Tuning a nanobody against holo-[acyl-carrier-protein] synthase

The target is holo-[acyl-carrier-protein] synthase from an unclassified Candidatus Omnitrophota bacterium. Its sequence, possibly one domain of the protein, is: MKKNTSKKNPNQAIGIDIVEIKRLARVSKKWGRGFLDKVYTPRELSYANSKRFPYQHLAARFAAKEAIFKALGEVEDNFVGWKNVEILNDAYGKPLVVWHGTAEKVRKKRKLKDVVVSLSHTENYAVASAMLIF

The site combines a largely hydrophobic helical patch (Leu24, Val27, Phe35, Val39, Phe62, Trp82), a loop from Gly73 to Glu76, and charged residues including Asp17, Arg23, Lys38, Glu66, Lys70 and Asp77.

The binder is a 118-residue nanobody, numbered sequentially rather than by an antibody scheme. It starts as: QVQLVESGGGLVQPGGSLRLSCVASGFDLSSYSMNWFRQAPGKEREFVAGVRRDGDTLYYADSVKGRFTVSRDDAKNTVYLQMNSLKPEDTGVYYCKRDFSLNGPELWGQGTQVTVSS

Folding the sequences together gives this model.
């Protein structure tokens, strides 16, 4: 993939997404474990289920993955894979992104230097933003 | 009930062209991003091309860029893959995939065989 044009391929890209927590909960219950297992890694599920309100954390991670996919834009992002963009936390609760499988191939091909993710939620909504630095 | 059905595959000589169709039944195509994958014998299924649900964002694997064109016609509930300048390495079973979303889980078609052989 040729992406090295200065003005039409900037050094930074931003994505944002908002998720209604109740809707994610409804989808999770309606479509069962198949939905959760396609979107989330075991570590992400374990983290969220350790919290008092698991769906807030699951919705935030869903939004984070979507924000990253949007920021990746016109590259081969539909084979990036939801589980291949894993959202974890460091010891202080800061979001960390771990790339796997085809997402790792995309990261290397795009020469992605860094990704910064910020998450927030209310009782009803989770929002995430992602900035990709190339 | 809810399904994707691919068609248009066949045997073609190198340099030839084929147009694949993927007809969606039981759901509204306009609510989903749609993709084409392929699987060569003895290999894993690989991404070929995709179109976001907005209809304007198209993306391609490097191996097919410039040769293949993906499109969607939401009024006909159909996704197309125009394949030009076909090479023997394009041989495989081509699958249409509906990406999962909060509207529903992912869905795969049954596949259509494409064989590029002299």

All structures and binding changes here are computed predictions, not experimental observations. Each design is compared with the baseline, the best design up to that point.

What do Y32F in CDR1 and D99V in CDR3 do together? Result: they are predicted to strengthen binding, and both join the baseline. Binder position 32 has no steady contact either way, and Val99 gives up Asp99's faint touch on target Asn78. The pose shifts, however: binder Lys97 pairs with target Asp77, Phe100 meets target Trp31, and Asp62 leaves the like-charged target Glu76, though Glu106 nears target Asp77. The benefit may therefore be indirect, and neither mutation can be credited alone.

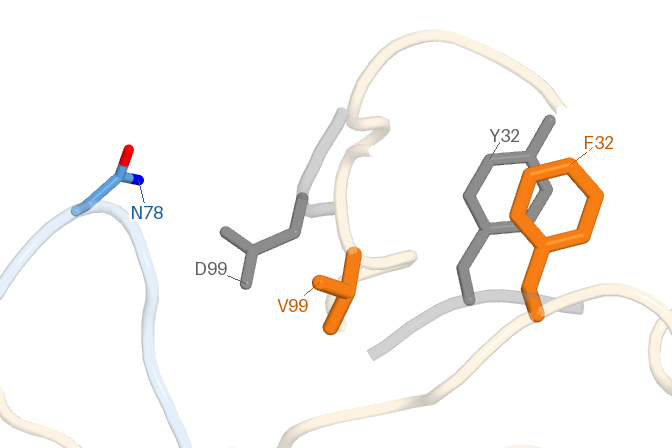
D99V and Y32F near target Asn78, with old side chains in gray, new ones in orange and target residues in blue. Dashes in these pictures mark polar contacts in a single prediction; the text follows the consensus of the predictions, so the two can differ.

How does the CDR3 pair F100G and G104R fare? Result: computed binding falls sharply, and no reliable pose emerges. In the baseline, Phe100 lies against target Trp31, Phe35, Lys38, Val39 and Trp82, while Gly104 only grazes Trp31. Removing the ring probably empties the hydrophobic patch, though arginine may also disturb the loop.

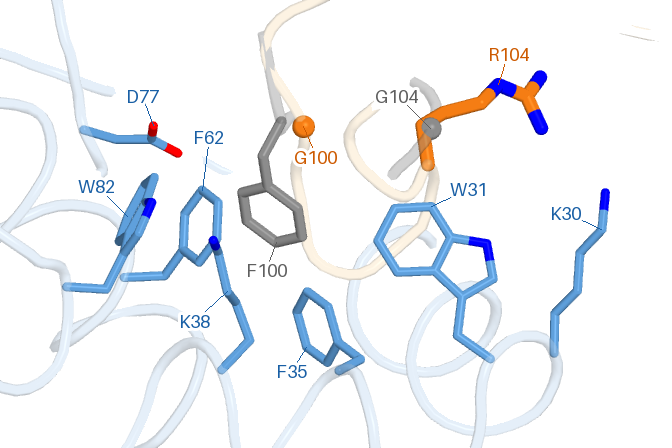
F100G and G104R laid onto the earlier pose, with target Trp31, Phe35, Lys38, Phe62 and Trp82.

What about R52Q in CDR2 with F100W? Result: this scores far below the baseline, with no dependable placement. Binder Arg52 only brushes target Lys70 and Glu74 beforehand, whereas Phe100 is well packed. Tryptophan may be too bulky for that space, but the lost positive charge could also matter.

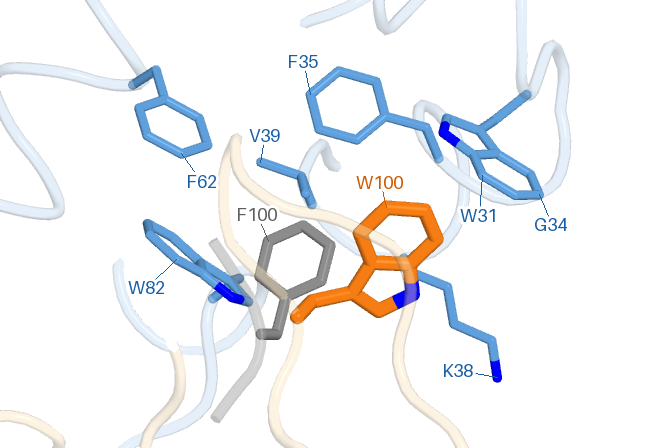
F100W among target Trp31, Phe35, Lys38, Val39, Phe62 and Trp82.

What happens with P105K in CDR3? Result: computed binding stays about level, and the baseline is unchanged. Lysine rests on target Trp31 as proline does, its hydrocarbon stem presumably standing in for the ring.

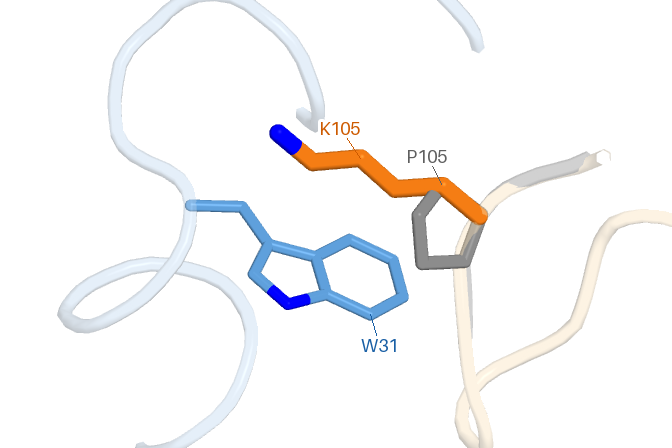
P105K beside target Trp31.

How does S101R in CDR3 compare? Result: it is predicted to weaken binding greatly, and the pose becomes uncertain. Binder Ser101 only skims target Trp31, so lost contacts do not explain this. A large cation may be hard to accommodate between the binder's tightly packed Phe100 and Leu102.

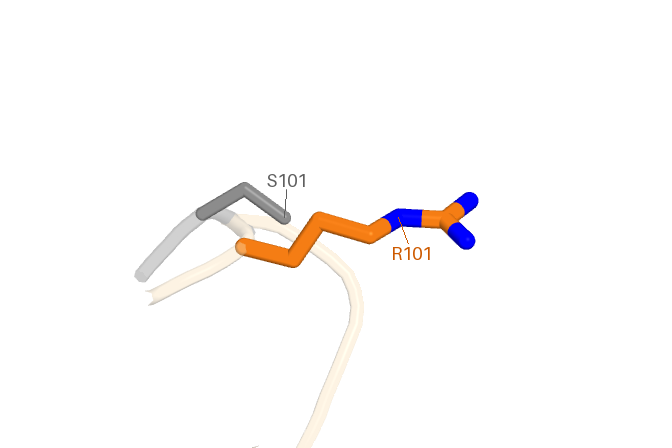
S101R, with no target residue near enough to be drawn.

What follows from combining S101L with L102E? Result: computed binding drops steeply, again without a trustworthy pose. Binder Leu102 ordinarily nestles against target Val27, Phe35 and Phe62, where burying a carboxylate should be costly. That is a plausible cause, although the effect of Leu101 is not separated from it.

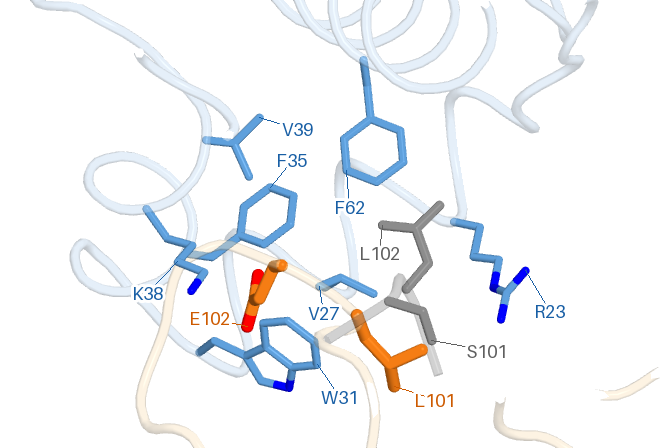
L102E and S101L laid onto the earlier pose, with target Arg23, Val27, Trp31, Phe35 and Phe62.

How do N35S in CDR1 and Y59K in CDR2 perform? Result: the design scores above the baseline, and both are carried forward. Binder Asn35 hardly reaches target Val75, but Ser35 packs against and hydrogen-bonds to Glu76. Tyr59 lies on target Gly73 and Val75, while Lys59 forms a salt bridge with Glu74. A hydroxyl and a positive charge both suit this acidic loop, so either could contribute. Binder Phe47, Arg52 and Thr57 also gain packing, while Lys97 and Glu106 lose their bridges to target Asp77 and Lys38, respectively.

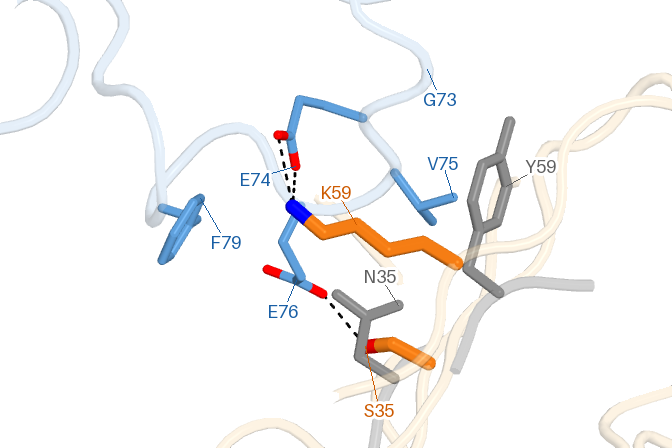
Y59K and N35S along target Gly73, Glu74, Val75, Glu76 and Phe79.

What is the effect of M34E in CDR1 with S101Q? Result: the score is essentially unchanged, and neither is kept. Binder position 34 stays at the fringe of target Val75, and position 101 trades a glancing contact with Trp31 for one with Glu66. New bridges from binder Arg52 and Arg53 to target Asp77 and Glu66 may be offset by Leu102 leaving target Val19. Position 101 can evidently hold something larger than serine, at least when neutral and polar.

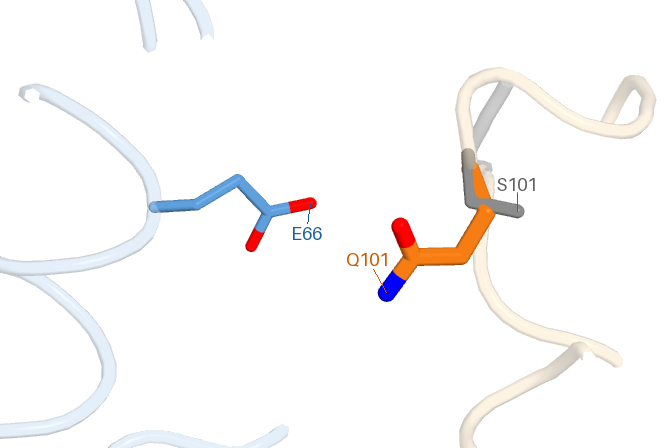
S101Q near target Glu66.

What does N103Y in CDR3 change? Result: computed binding goes up, and Tyr103 enters the baseline. Asparagine's hydrogen bond to target Arg23 gives way to packing against that residue, and binder Arg53 gains a bridge to target Glu66. An aromatic face is a good partner for arginine's flat, charged end, which may explain the gain.

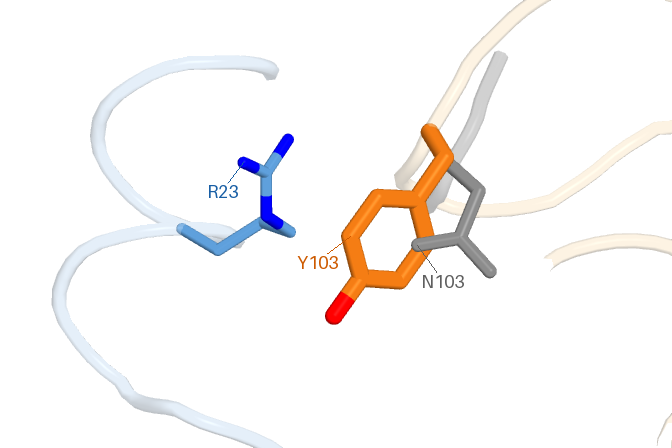
N103Y beside target Arg23.

How does D54E in CDR2 affect the complex? Result: predicted binding holds roughly steady, so Asp54 stays. Both acids form a salt bridge with target Lys70. The longer glutamate also approaches target Asp17, and binder Arg52 nears Lys70, so the extra reach seems to add only like-charge neighbours.

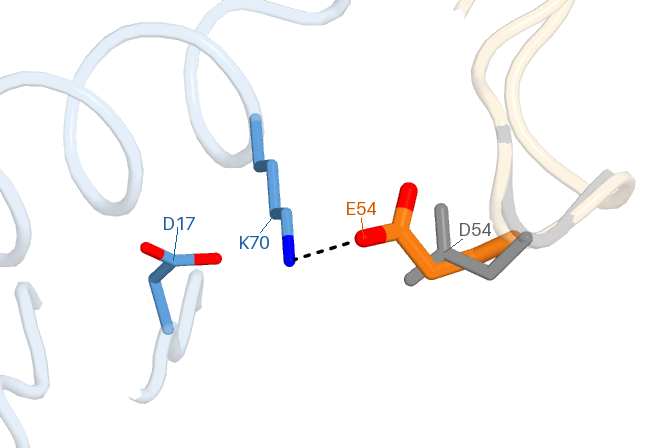
D54E with target Asp17 and Lys70.

What comes of F100Y with G104P? Result: the pair is predicted to weaken binding severely. Tyr100 keeps target Val39 and Trp82 but loses phenylalanine's packing on Phe35, Lys38 and Phe62. Pro104 just grazes target Trp31, where glycine has no steady contact. The hydroxyl may fit the patch poorly, or proline may force the loop out of shape.

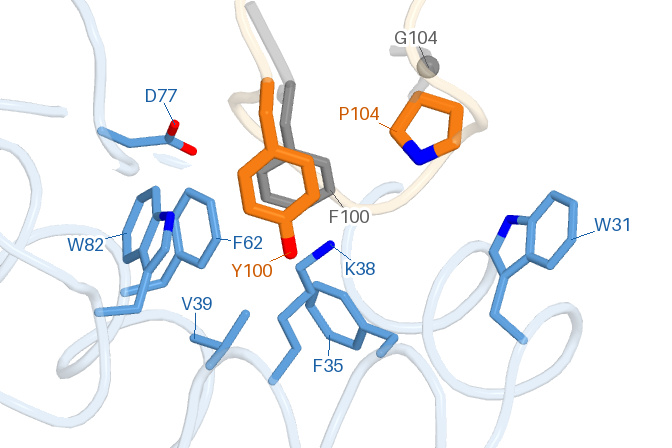
F100Y and G104P with target Trp31, Phe35, Lys38, Val39, Phe62 and Trp82.

Where does P105I leave the design? Result: it scores below the baseline. Pro105 by now has no steady contact, and isoleucine gains packing on target Trp31, so the contacts do not explain the decline. Since lysine was tolerated here on an earlier baseline, isoleucine's branching is a likelier problem than simply losing proline.

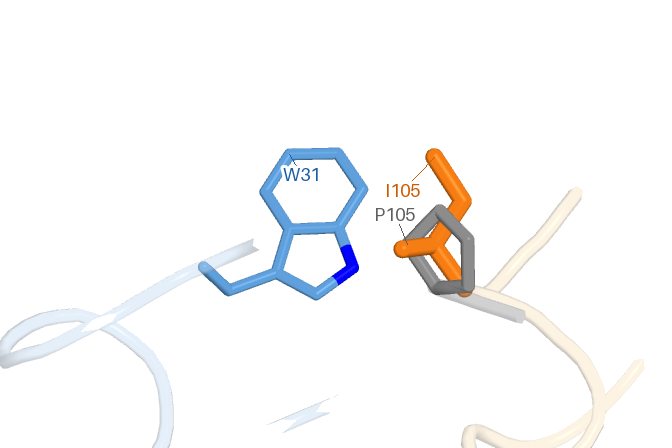
P105I beside target Trp31.

How do S33R in CDR1 and G104D work together? Result: computed binding goes down a long way. Whereas Ser33 merely brushes target Val75, Arg33 packs on it, hydrogen-bonds to its backbone and bridges to Asp77. Asp104 only skims target Arg23. Meanwhile the binder's Arg53 and Asp54 lose their bridges to target Glu66 and Lys70, and Phe100 leaves target Phe62. The new contacts seem to come at the expense of more valuable ones.

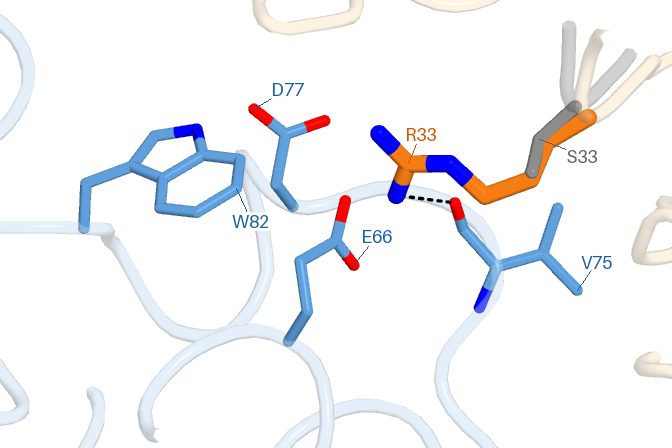
S33R with target Glu66, Val75, Asp77 and Trp82.

What about R53N in CDR2 with G104N? Result: the design scores far below the baseline. Binder Arg53 bridges target Asp17 and Glu66, while the shorter, neutral asparagine holds neither. Position 104 has no steady contact before or after. Binder Arg52 and Asp54 lose bridges too, and Phe100 again leaves target Phe62. The missing charge is a natural explanation, but the losses shared with the G104D design suggest that replacing glycine also matters.

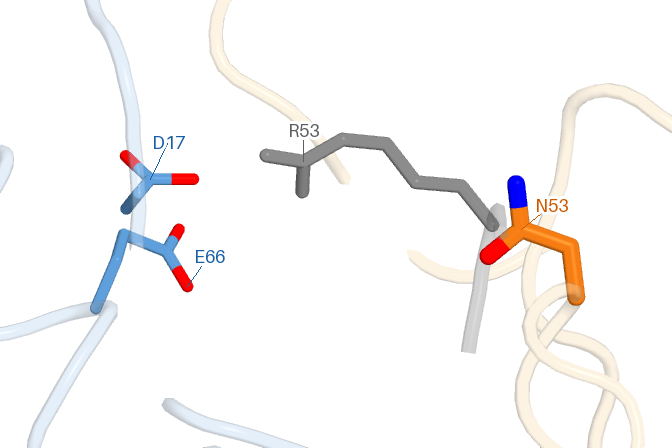
R53N near target Asp17 and Glu66.

What happens when K59Y is paired with F100L? Result: predicted binding weakens greatly. Tyr59 loses lysine's bridge to target Glu74, the pose shifts, and binder Ser35 and Phe37 part from target Glu76. Leu100 retains phenylalanine's hydrophobic partners, dropping only target Lys38. This points toward the loosened hold on the acidic loop, though leucine may also fill the patch less well.

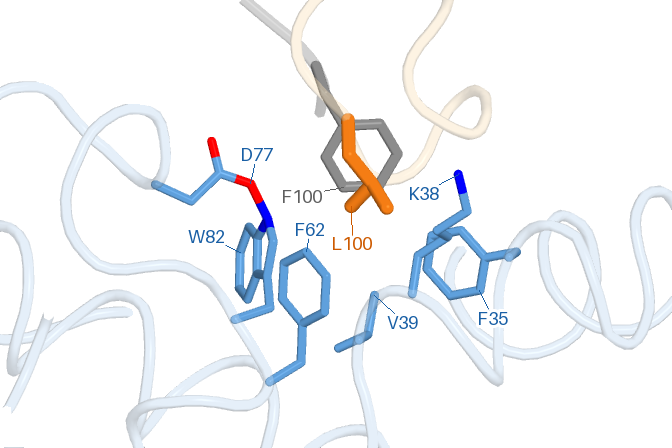
F100L among target Phe35, Lys38, Val39, Phe62 and Trp82.

The best design carries Y32F, N35S, Y59K, D99V and N103Y. It scores far above the start, with a confidently modelled interface. Its sequence is: QVQLVESGGGLVQPGGSLRLSCVASGFDLSSFSMSWFRQAPGKEREFVAGVRRDGDTLKYADSVKGRFTVSRDDAKNTVYLQMNSLKPEDTGVYYCKRVFSLYGPELWGQGTQVTVSS

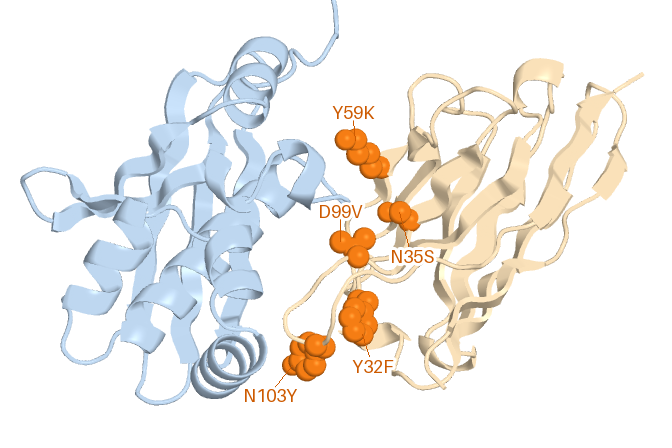
The final complex, with the target in pale blue, the binder in pale orange and side chains that differ from the start as orange spheres.

For this target, the predictions favor a hydrophobic CDR3 tip: binder Phe100 against target Phe35, Val39, Phe62 and Trp82, Leu102 against Leu24, Val27, Phe35 and Phe62, and an aromatic residue at 103 on Arg23. They also favor matched charges in CDR2, with Arg52 on target Glu66 and Asp77, Arg53 on Asp17 and Glu66, an acid at 54 on Lys70, and Lys59 on Glu74. Target Glu76 is held by the binder's small, polar Ser35, positive Lys97 and aromatic Phe37 and Phe47.

The predictions argue against arginine at binder position 101 and isoleucine at 105. They also discourage replacing Phe100 or Gly104, putting an acid at 102, or removing CDR2's positive charges, although each of those changes was tried only alongside another mutation.